A surface that mixes greasy side chains, exposed backbone and positive charge asks several things of a binder at once: it has to cover the nonpolar patches without stranding the polar groups beside them. This site on a peptidase A2 domain-containing protein from the Parcubacteria group posed that problem for a helical minibinder of 79 residues. Nothing was measured in the lab; all structures and effects on binding were computed.

The target, possibly one domain of the full protein: MHGYFDAKDGRPKVSLKIKGRKGEKVISALFDTGSQLALSLPLIDLIEIGAEISGVEGVTYADRRTGAEYLFDVKVMLDGRERDVQANLIPDPSAEEAIIGTPLFDPYVVVIDFKNKSLGLLSEEEIAKLDRKKTPKEHEPPHEGRLFSKRGK

The starting binder: NEEAEKELKKIVEEAKEKVEEAAKEEGEGTEEYGANIVKQAYKQLDEIIDKENIKEFIPLITVLIFSLIRKVFEVLEQQ

Computed backbone of the complex, before any changes:
């Protein structure tokens, strides 16, 4: 599957569907390799889909303060696959954007191309197809001259 | 529905009072007790929206639940 780079902030993002008791919604999420939280959501999105609070976890913030993280049960459609996820509430009431973290993209090889502004989440099958295409035997541009001319073909 | 709005606000204010009362007793377990209060209030508000079919109140409920969550955080910081 593919993400995109947001034209306004230049950051990599993914579109995904979240589902709850009342309905479903397509959202845009910041692709965050630094987050160990599967999914973090604005409260308004959680309420709109009718997500239920399923728990709370204690947390220690960077400034050593402690607090609580609220967890909601959500179904996530990502790459045509549905997963049950405990989403964290984003505690900022002005938040409008979700955050997707490593637990949801750990099944993929992730390619972030900052130069060309592309984001790819590649399955093992997709990677295998690229490896087959990457081994052509002719018309390969020479660099260092080390491979195809050496063999005399 | 003005009467539904008043009920939503009352539920949250009563939940905030329960959080404050729990904090005065011992302070221990306030995190878990506060979370249960938030869960119960959220469920009650959601049920009222479904029963009255008043989806236009979702932004109000969002504000009310955040105000309750902030109250729980204030109480936790005092410990």
């Amino acid at each position: 599957m593919h993400g995109y780079f947001d034209a306004k902030d230049g950051r990599p993002k993914v579109s995904l569907k979240i589902k709850g008791r009342k309905g479903e919604k397509v959202i845009s999420a910041l692709f965050d390799t630094g987050s160990q939280l599967a999914l973090s959501l604005p409260l308004i999105d959680l309420i709109e889909i009718g997500a239920e609070i399923s728990g709370v976890e204690g947390v220690t913030y960077a400034d050593r303060r402690t607090g609580a993280e609220y967890l909601f049960d959500v179904k996530v459609m990502l790459d045509g696959r549905e997963r049950d996820v405990q989403a964290n509430l984003i505690p900022d009431p002005s938040a409008e954007e979700a955050i997707i973290g490593t637990p949801l993209f750990d099944p993929y090889v992730v390619v972030i191309d900052f130069k060309n502004k592309s984001l790819g989440l590649l399955s093992e099958e997709e990677i295998a197809k690229l490896d087959r295409k990457k081994t052509p035997k002719e018309h390969e541009p020479p660099h260092e001259g080390r491979l195809f001319s050496k063999r005399g073909k | 529905n003005e009467e539904a709005e008043k009920e939503l606000k009352k539920i949250v204010e009563e939940a905030k009072e329960k959080v404050e009362e729990a904090a005065k007793e011992e302070g221990e377990g306030t995190e878990e007790y506060g979370a249960n209060i938030v869960k119960q209030a959220y469920k009650q508000l959601d049920e009222i929206i479904d029963k009255e079919n008043i989806k236009e109140f979702i932004p109000l409920i969002t504000v009310l639940i955040f105000s309750l969550i902030r109250k729980v955080f204030e109480v936790l910081e005092q410990q």

The binder met the target with its second and third helices. On helix 2, Tyr42 lay against the target's Ile47, Ala51, Ile53 and Phe72, while Asp46 and Asp50 formed salt bridges with the target's Arg21 and Lys22. Helix 3 set Thr62, Ile65 and Phe66 against the target's Leu43. Each mutant was compared with the current lead, initially this starting design.

## Mutant 1: positions 35, 50, 66 and 73

Combining Ala35Lys, Asp50Asn, Phe66Asn and Phe73Trp gave a mutant predicted to bind far more weakly. It had no reliable placement on the target, so new contacts could not be read. Asn50 removed a charge facing the target's Arg21 and Lys22, and Asn66 replaced a ring beside the target's Leu43 with a polar amide. Either might have hurt, as might the added bulk at 35 and 73.

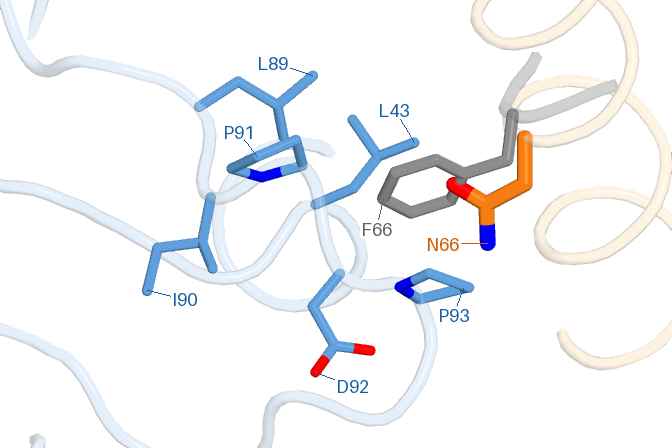
Phe66Asn laid onto the earlier design's pose, with the old side chain gray, the new one orange, and target residues including Leu43, Leu89 and Pro91 blue. The close-ups each come from a single predicted structure, whose polar contacts are dashed; the description keeps to bonds found in a majority of the models.

## Mutant 2: positions 38, 39, 58 and 70

Val38Leu, Lys39Arg, Ile58Val and Arg70Gln together weakened predicted binding sharply, leaving no trustworthy pose. Val38 had rested on the target's Tyr70, Lys39 on its Ile53, and Ile58 on its Ile44, Ile47 and Glu48. Even conservative substitutions alter shape, though the loss could not be pinned on any one of these.

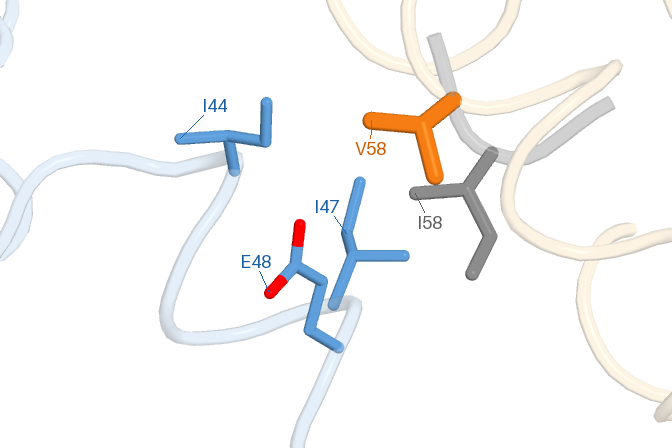
Ile58Val beside the target's Ile44, Ile47 and Glu48.

## Mutant 3: position 31

Glu31Asn left predicted binding about where it was. The glutamate had hydrogen-bonded to the backbone of the target's Gly58, and the shorter asparagine used the backbone of Gly67 instead. One bond apparently stood in for the other, and the starting design remained the lead.

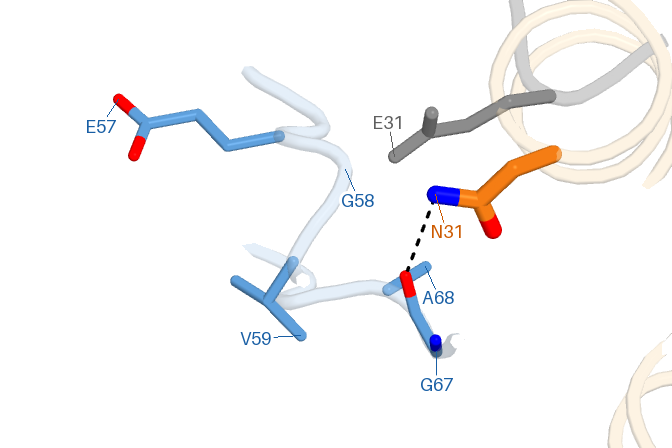
Glu31Asn near the target's Gly58 and Gly67.

## Mutant 4: position 66

With Phe66Ile alone, the binder was predicted to bind much more weakly. The phenyl ring had touched the target's Leu43, Leu89 and the loop from Pro91 to Pro93, whereas the mutant could not be placed with confidence. Isoleucine is also hydrophobic, so greasiness alone seemed insufficient in this design.

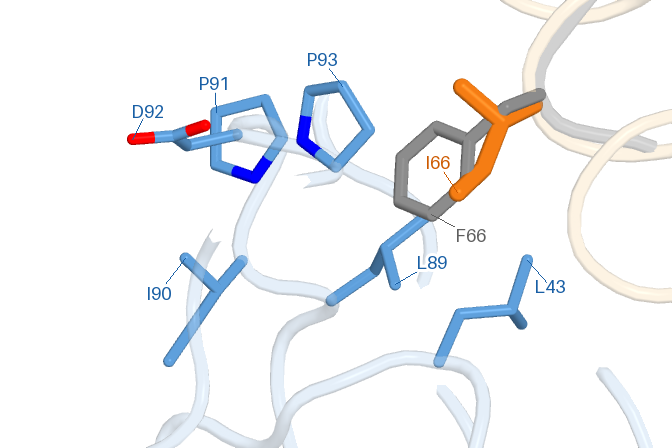
Phe66Ile laid onto the earlier design's pose, by the target's Leu43 and Leu89 to Pro93.

## Mutant 5: positions 39, 50, 66 and 72

A mutant carrying Lys39Gln, Asp50Glu, Phe66Tyr and Val72Ala was expected to bind far more weakly, and its position on the target was uncertain. Tyrosine kept the ring at 66 but added a hydroxyl, which can be costly to bury without a partner. With the other substitutions present, that explanation remained a guess.

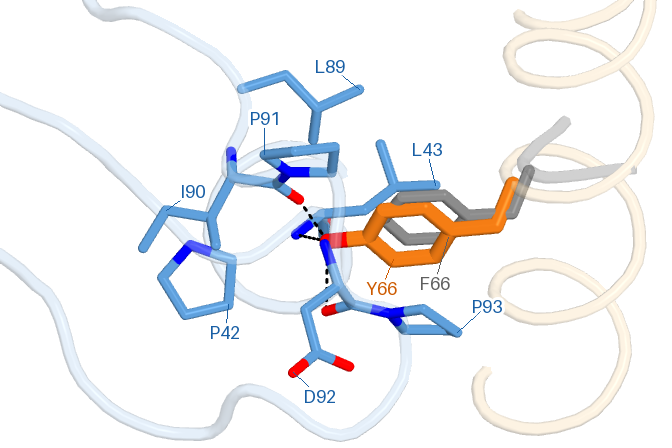
Phe66Tyr with the target's Pro42, Leu43 and Leu89 to Pro93.

## Mutant 6: position 66

Phe66Val caused a large drop in predicted binding, and no dependable complex emerged. Like isoleucine, valine branches close to the backbone and lacks the ring's reach. The starting design seemed to rely on that reach toward the target's Leu43 and the Pro91 loop.

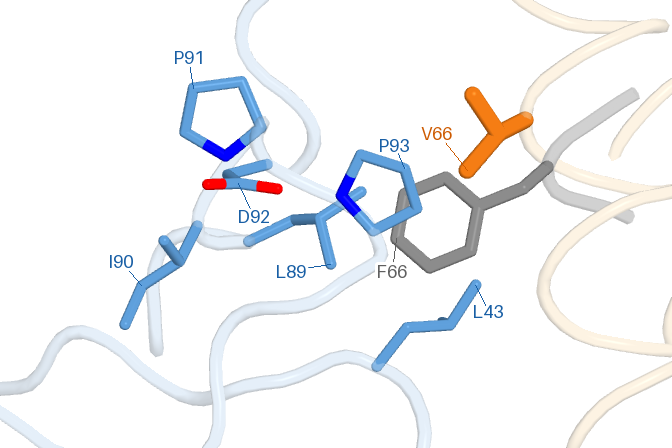
Phe66Val facing the target's Leu43, Leu89, Pro91 and Pro93.

## Mutant 7: positions 31, 50, 69 and 77

Predicted binding was far weaker after Glu31Arg, Asp50Thr, Ile69Val and Glu77His, with no credible pose to inspect. Asp50 had paired with the target's Arg21 and Lys22, and Glu77 with its Arg65. Stripping acids from opposite these basic residues was one plausible cause, and shortening Ile69 against the target's Tyr70 was another.

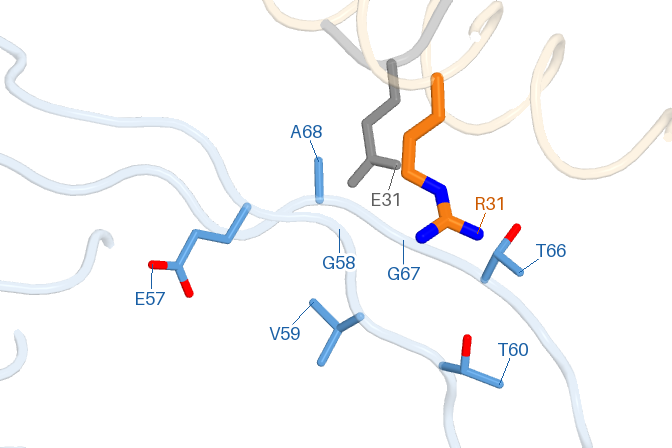
Glu31Arg near the target's Glu57 to Thr60 and Thr66 to Ala68.

## Mutant 8: position 46

The Asp46Met mutant was predicted to bind more tightly and became the current lead. It gave up the aspartate's salt bridges to the target's Arg21 and Lys22, and the methionine settled against the target's Ile47. The binder's Ile61 also reached Ile47, while its Tyr42 lost packing against that residue and Ala51.

Exposed salt bridges often contribute little, because water already solvates the charges well. With Asp50 still available to the basic pair, a flexible nonpolar side chain was probably the better use of this position.

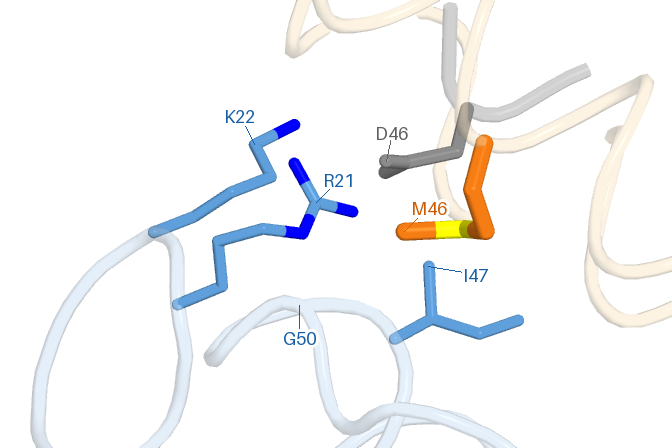
Asp46Met among the target's Arg21, Lys22, Ile47 and Gly50.

## Mutant 9: position 66

Phe66Trp made predicted binding far tighter and was carried forward alongside Met46. In the previous lead, Phe66 had touched only the target's Leu43, Pro91 and Pro93; tryptophan kept those and extended to Leu89 and Asp92. Elsewhere, the binder's Thr62 gained the target's Ile44, and Ile61 lost the target's Ile47. The broader indole probably covered this patch more fully, and proline rings make good partners for aromatic faces.

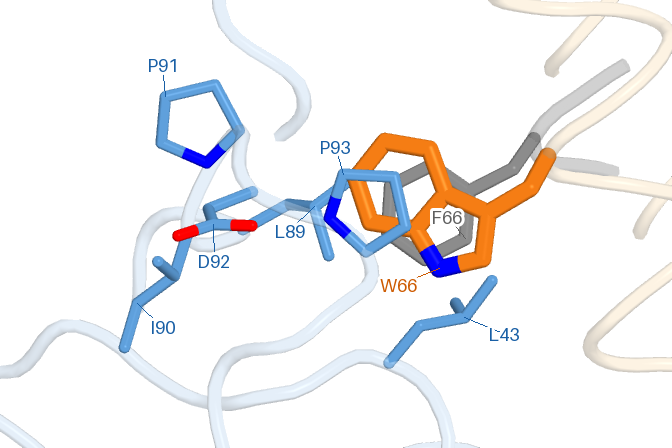
Phe66Trp against the target's Leu43 and Leu89 to Pro93.

## Mutant 10: position 39

The Lys39Arg mutant was predicted to bind more weakly and was dropped. Both side chains carried a positive charge and lay against the target's Ile53 and Val56, so the contacts did not explain the loss.

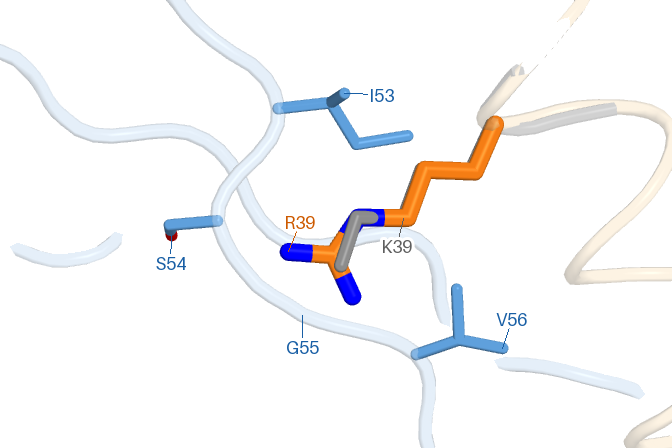
Lys39Arg over the target's Ile53 to Val56.

## Mutant 11: positions 31, 35, 49 and 54

Together, Glu31Pro, Ala35Gly, Ile49Leu and Ile54Asp tightened predicted binding, and all four entered the current lead. Glu31 had by now only skimmed the target, but Pro31 nestled against its Gly58, Gly67 and Ala68. Gly35 gave up alanine's firmer contact with the target's Val56 and Tyr70, Leu49 leaned on the target's Lys22, and Asp54, in a binder loop, made no lasting contact.

The binder's Glu32, Met46 and Ile61 also picked up the target's Gly58, Gly50 and Ile47, respectively. Compact residues at 31 and 35 may have let helix 2 sit closer to the target's strands, though no substitution could be credited alone.

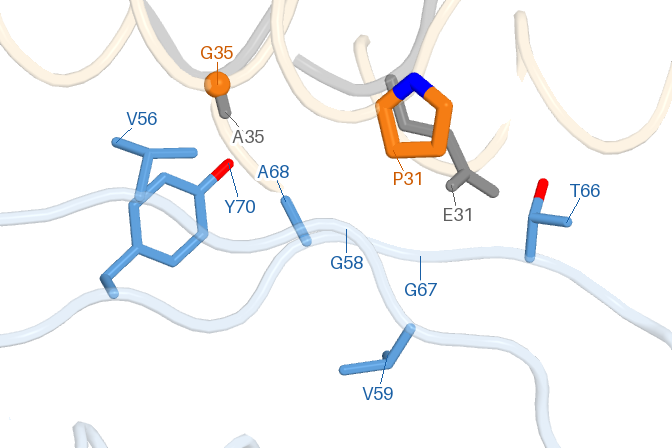
Glu31Pro and Ala35Gly with the target's Val56, Gly58, Gly67, Ala68 and Tyr70.

## Mutant 12: position 35

Gly35Ile weakened predicted binding greatly. Isoleucine pressed on the target's Val56 and Tyr70, which glycine had only grazed, but Pro31 lost the target's Gly67 and Ala68, and Glu32 lost its packing against the target's Gly58. The branched side chain probably acted as a wedge, gaining local contact at its neighbours' expense.

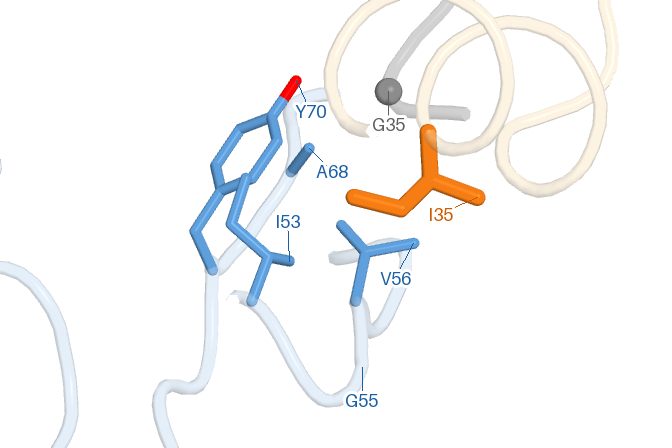
Gly35Ile beside the target's Val56, Ala68 and Tyr70.

## Mutant 13: positions 32, 39, 70 and 77

Glu32Gln, Lys39Leu, Arg70Lys and Glu77His made little net difference to predicted binding and were not kept. Gln32 lost the hydrogen bond to the target's Gly58 backbone, while Leu39 covered the target's Gly55 as well as Ile53 and Val56. His77 traded a salt bridge with the target's Arg65 for packing there and a hydrogen bond to the adjacent Thr66 backbone. Gains and losses may have cancelled.

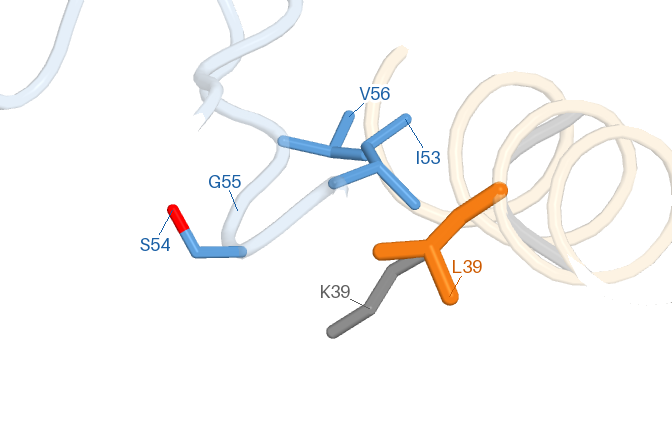
Lys39Leu along the target's Ile53 to Val56.

## Mutant 14: position 76

The Leu76Tyr mutant was expected to bind about as well as the current lead, which stayed in place. Leucine had rested on the target's Gly67, whereas tyrosine merely brushed its Thr66. New contacts from the binder's Pro31 and Asn36 to the target's Thr66 and Val56 perhaps compensated.

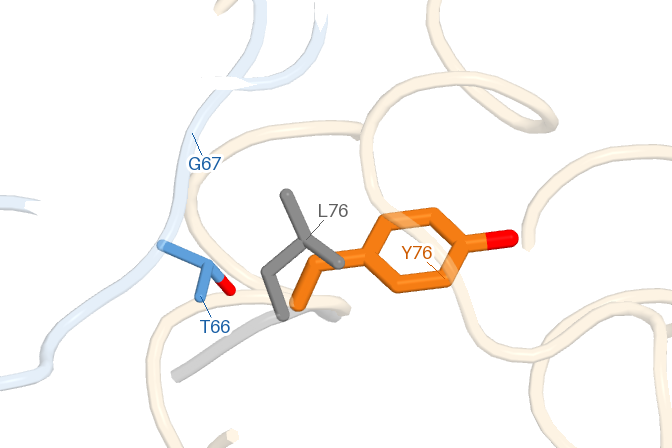
Leu76Tyr near the target's Thr66 and Gly67.

## Mutant 15: position 77

Predicted binding held steady with Glu77Ala, and the lead kept its glutamate. Alanine abandoned the salt bridge to the target's Arg65 and made no regular contact in its place, suggesting that this ion pair near the binder's end added little.

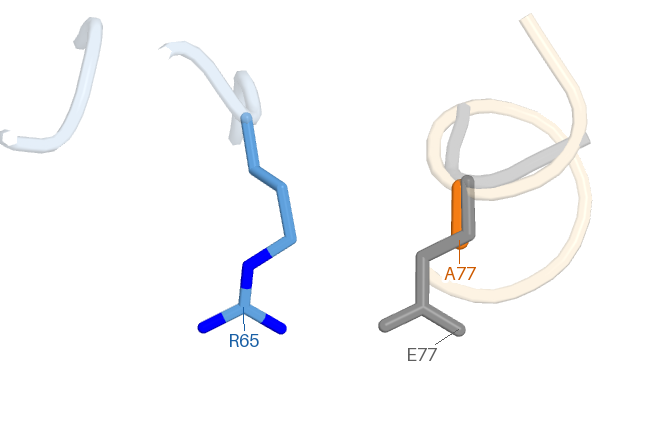
Glu77Ala opposite the target's Arg65.

## Mutant 16: position 49

Leu49Phe had no appreciable effect on predicted binding and was not adopted. The ring kept leucine's contact with the target's Lys22 and also reached its Ile47. Other binder side chains already covered Ile47, so there may have been little left to gain.

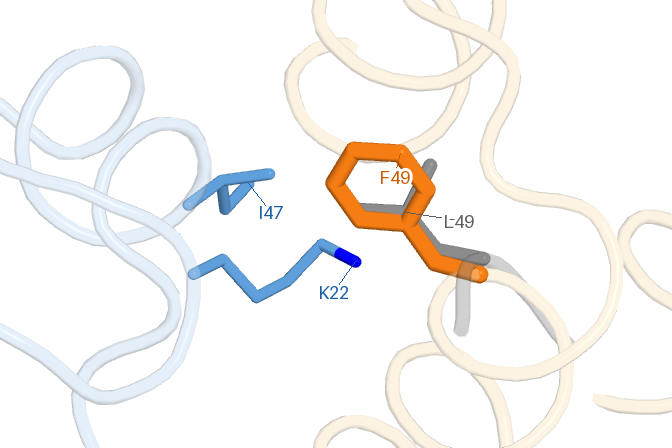
Leu49Phe with the target's Lys22 and Ile47.

## Mutant 17: positions 32, 50, 58 and 73

With Glu32Asp, Asp50Ala, Ile58Val and Phe73Tyr, the binder was predicted to bind much more weakly, and it shifted on the target. Residue 58 left the target's Ile47 and Glu48 for its Ala68, and Tyr73 moved into the target's Ile47 patch. Ala50 landed by the target's Arg65, while Asp32 sat near the like charge of the target's Glu48.

Losing Asp50's salt bridges may have removed something that oriented the binder. Every mutant that changed Asp50 fared much worse, but none changed it alone.

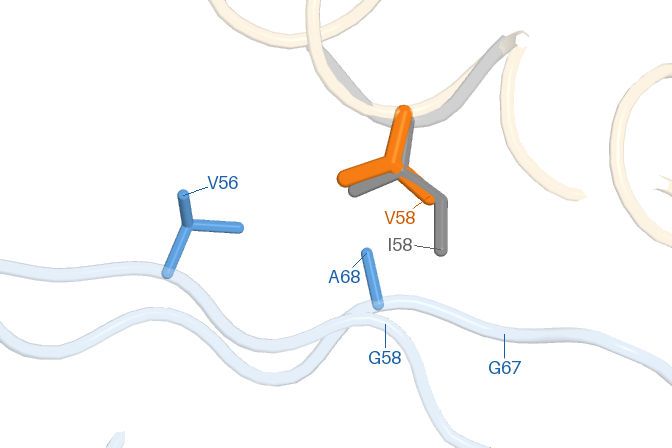
Ile58Val, with the old binder laid onto the new pose, near the target's Val56, Gly58, Gly67 and Ala68.

## Mutant 18: position 66

Trp66Thr left predicted binding essentially unchanged, and tryptophan stayed in the lead. Threonine touched only the target's Pro93, giving up Leu43, Leu89, Pro91 and Asp92, so the contacts did not account for the result. Perhaps the substitutions acquired since Phe66Trp had made the binder less dependent on this position.

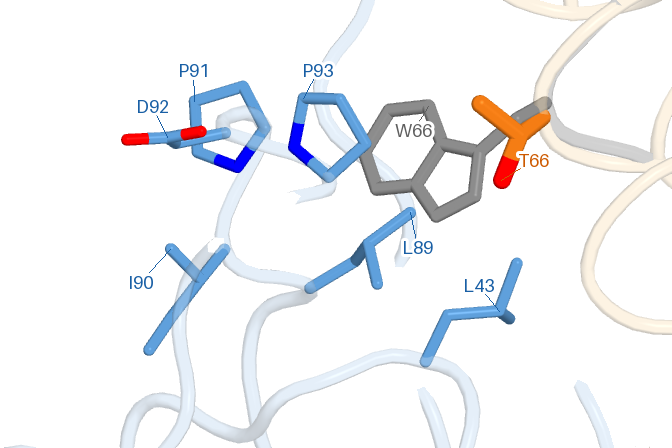
Trp66Thr by the target's Leu43 and Leu89 to Pro93.

## The resulting design

The best design was mutant 11, carrying Glu31Pro, Ala35Gly, Asp46Met, Ile49Leu, Ile54Asp and Phe66Trp. It was predicted to bind far more tightly than the starting binder, and its interface was modelled with confidence.

Its sequence: NEEAEKELKKIVEEAKEKVEEAAKEEGEGTPEYGGNIVKQAYKQLMEILDKENDKEFIPLITVLIWSLIRKVFEVLEQQ

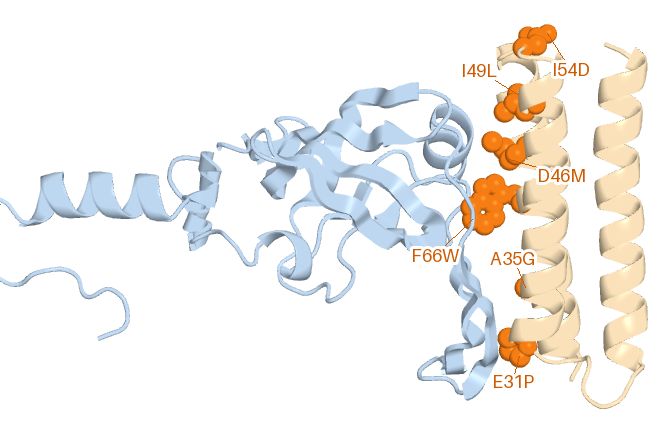
The whole final complex, with the target pale blue, the binder pale orange and side chains that differ from the start as orange spheres.

## What this target wants

The predictions favored a largely nonpolar face across helices 2 and 3. The binder's Met46, Ile58 and Ile61 gathered around the target's Ile47, with methionine preferred to aspartate at 46. Thr62 and Ile65 covered the target's Leu43, Val38 and Ile69 met its Tyr70, and Tyr42 combined packing with a hydrogen bond to its Ala51 backbone. At binder position 66, tryptophan was favored over phenylalanine. Isoleucine and valine there were very costly in the starting design, although the final one tolerated threonine.

Near the target's strands, the predictions favored the combination that included Pro31 and Gly35, and argued against isoleucine at 35 or arginine in place of Lys39. Positions 49 and 76 accepted aromatic rings without benefit. Among the acids, Glu77 appeared dispensable, while Asp50, facing the target's Arg21 and Lys22, looked prudent to keep, although the evidence for it came only from combined substitutions.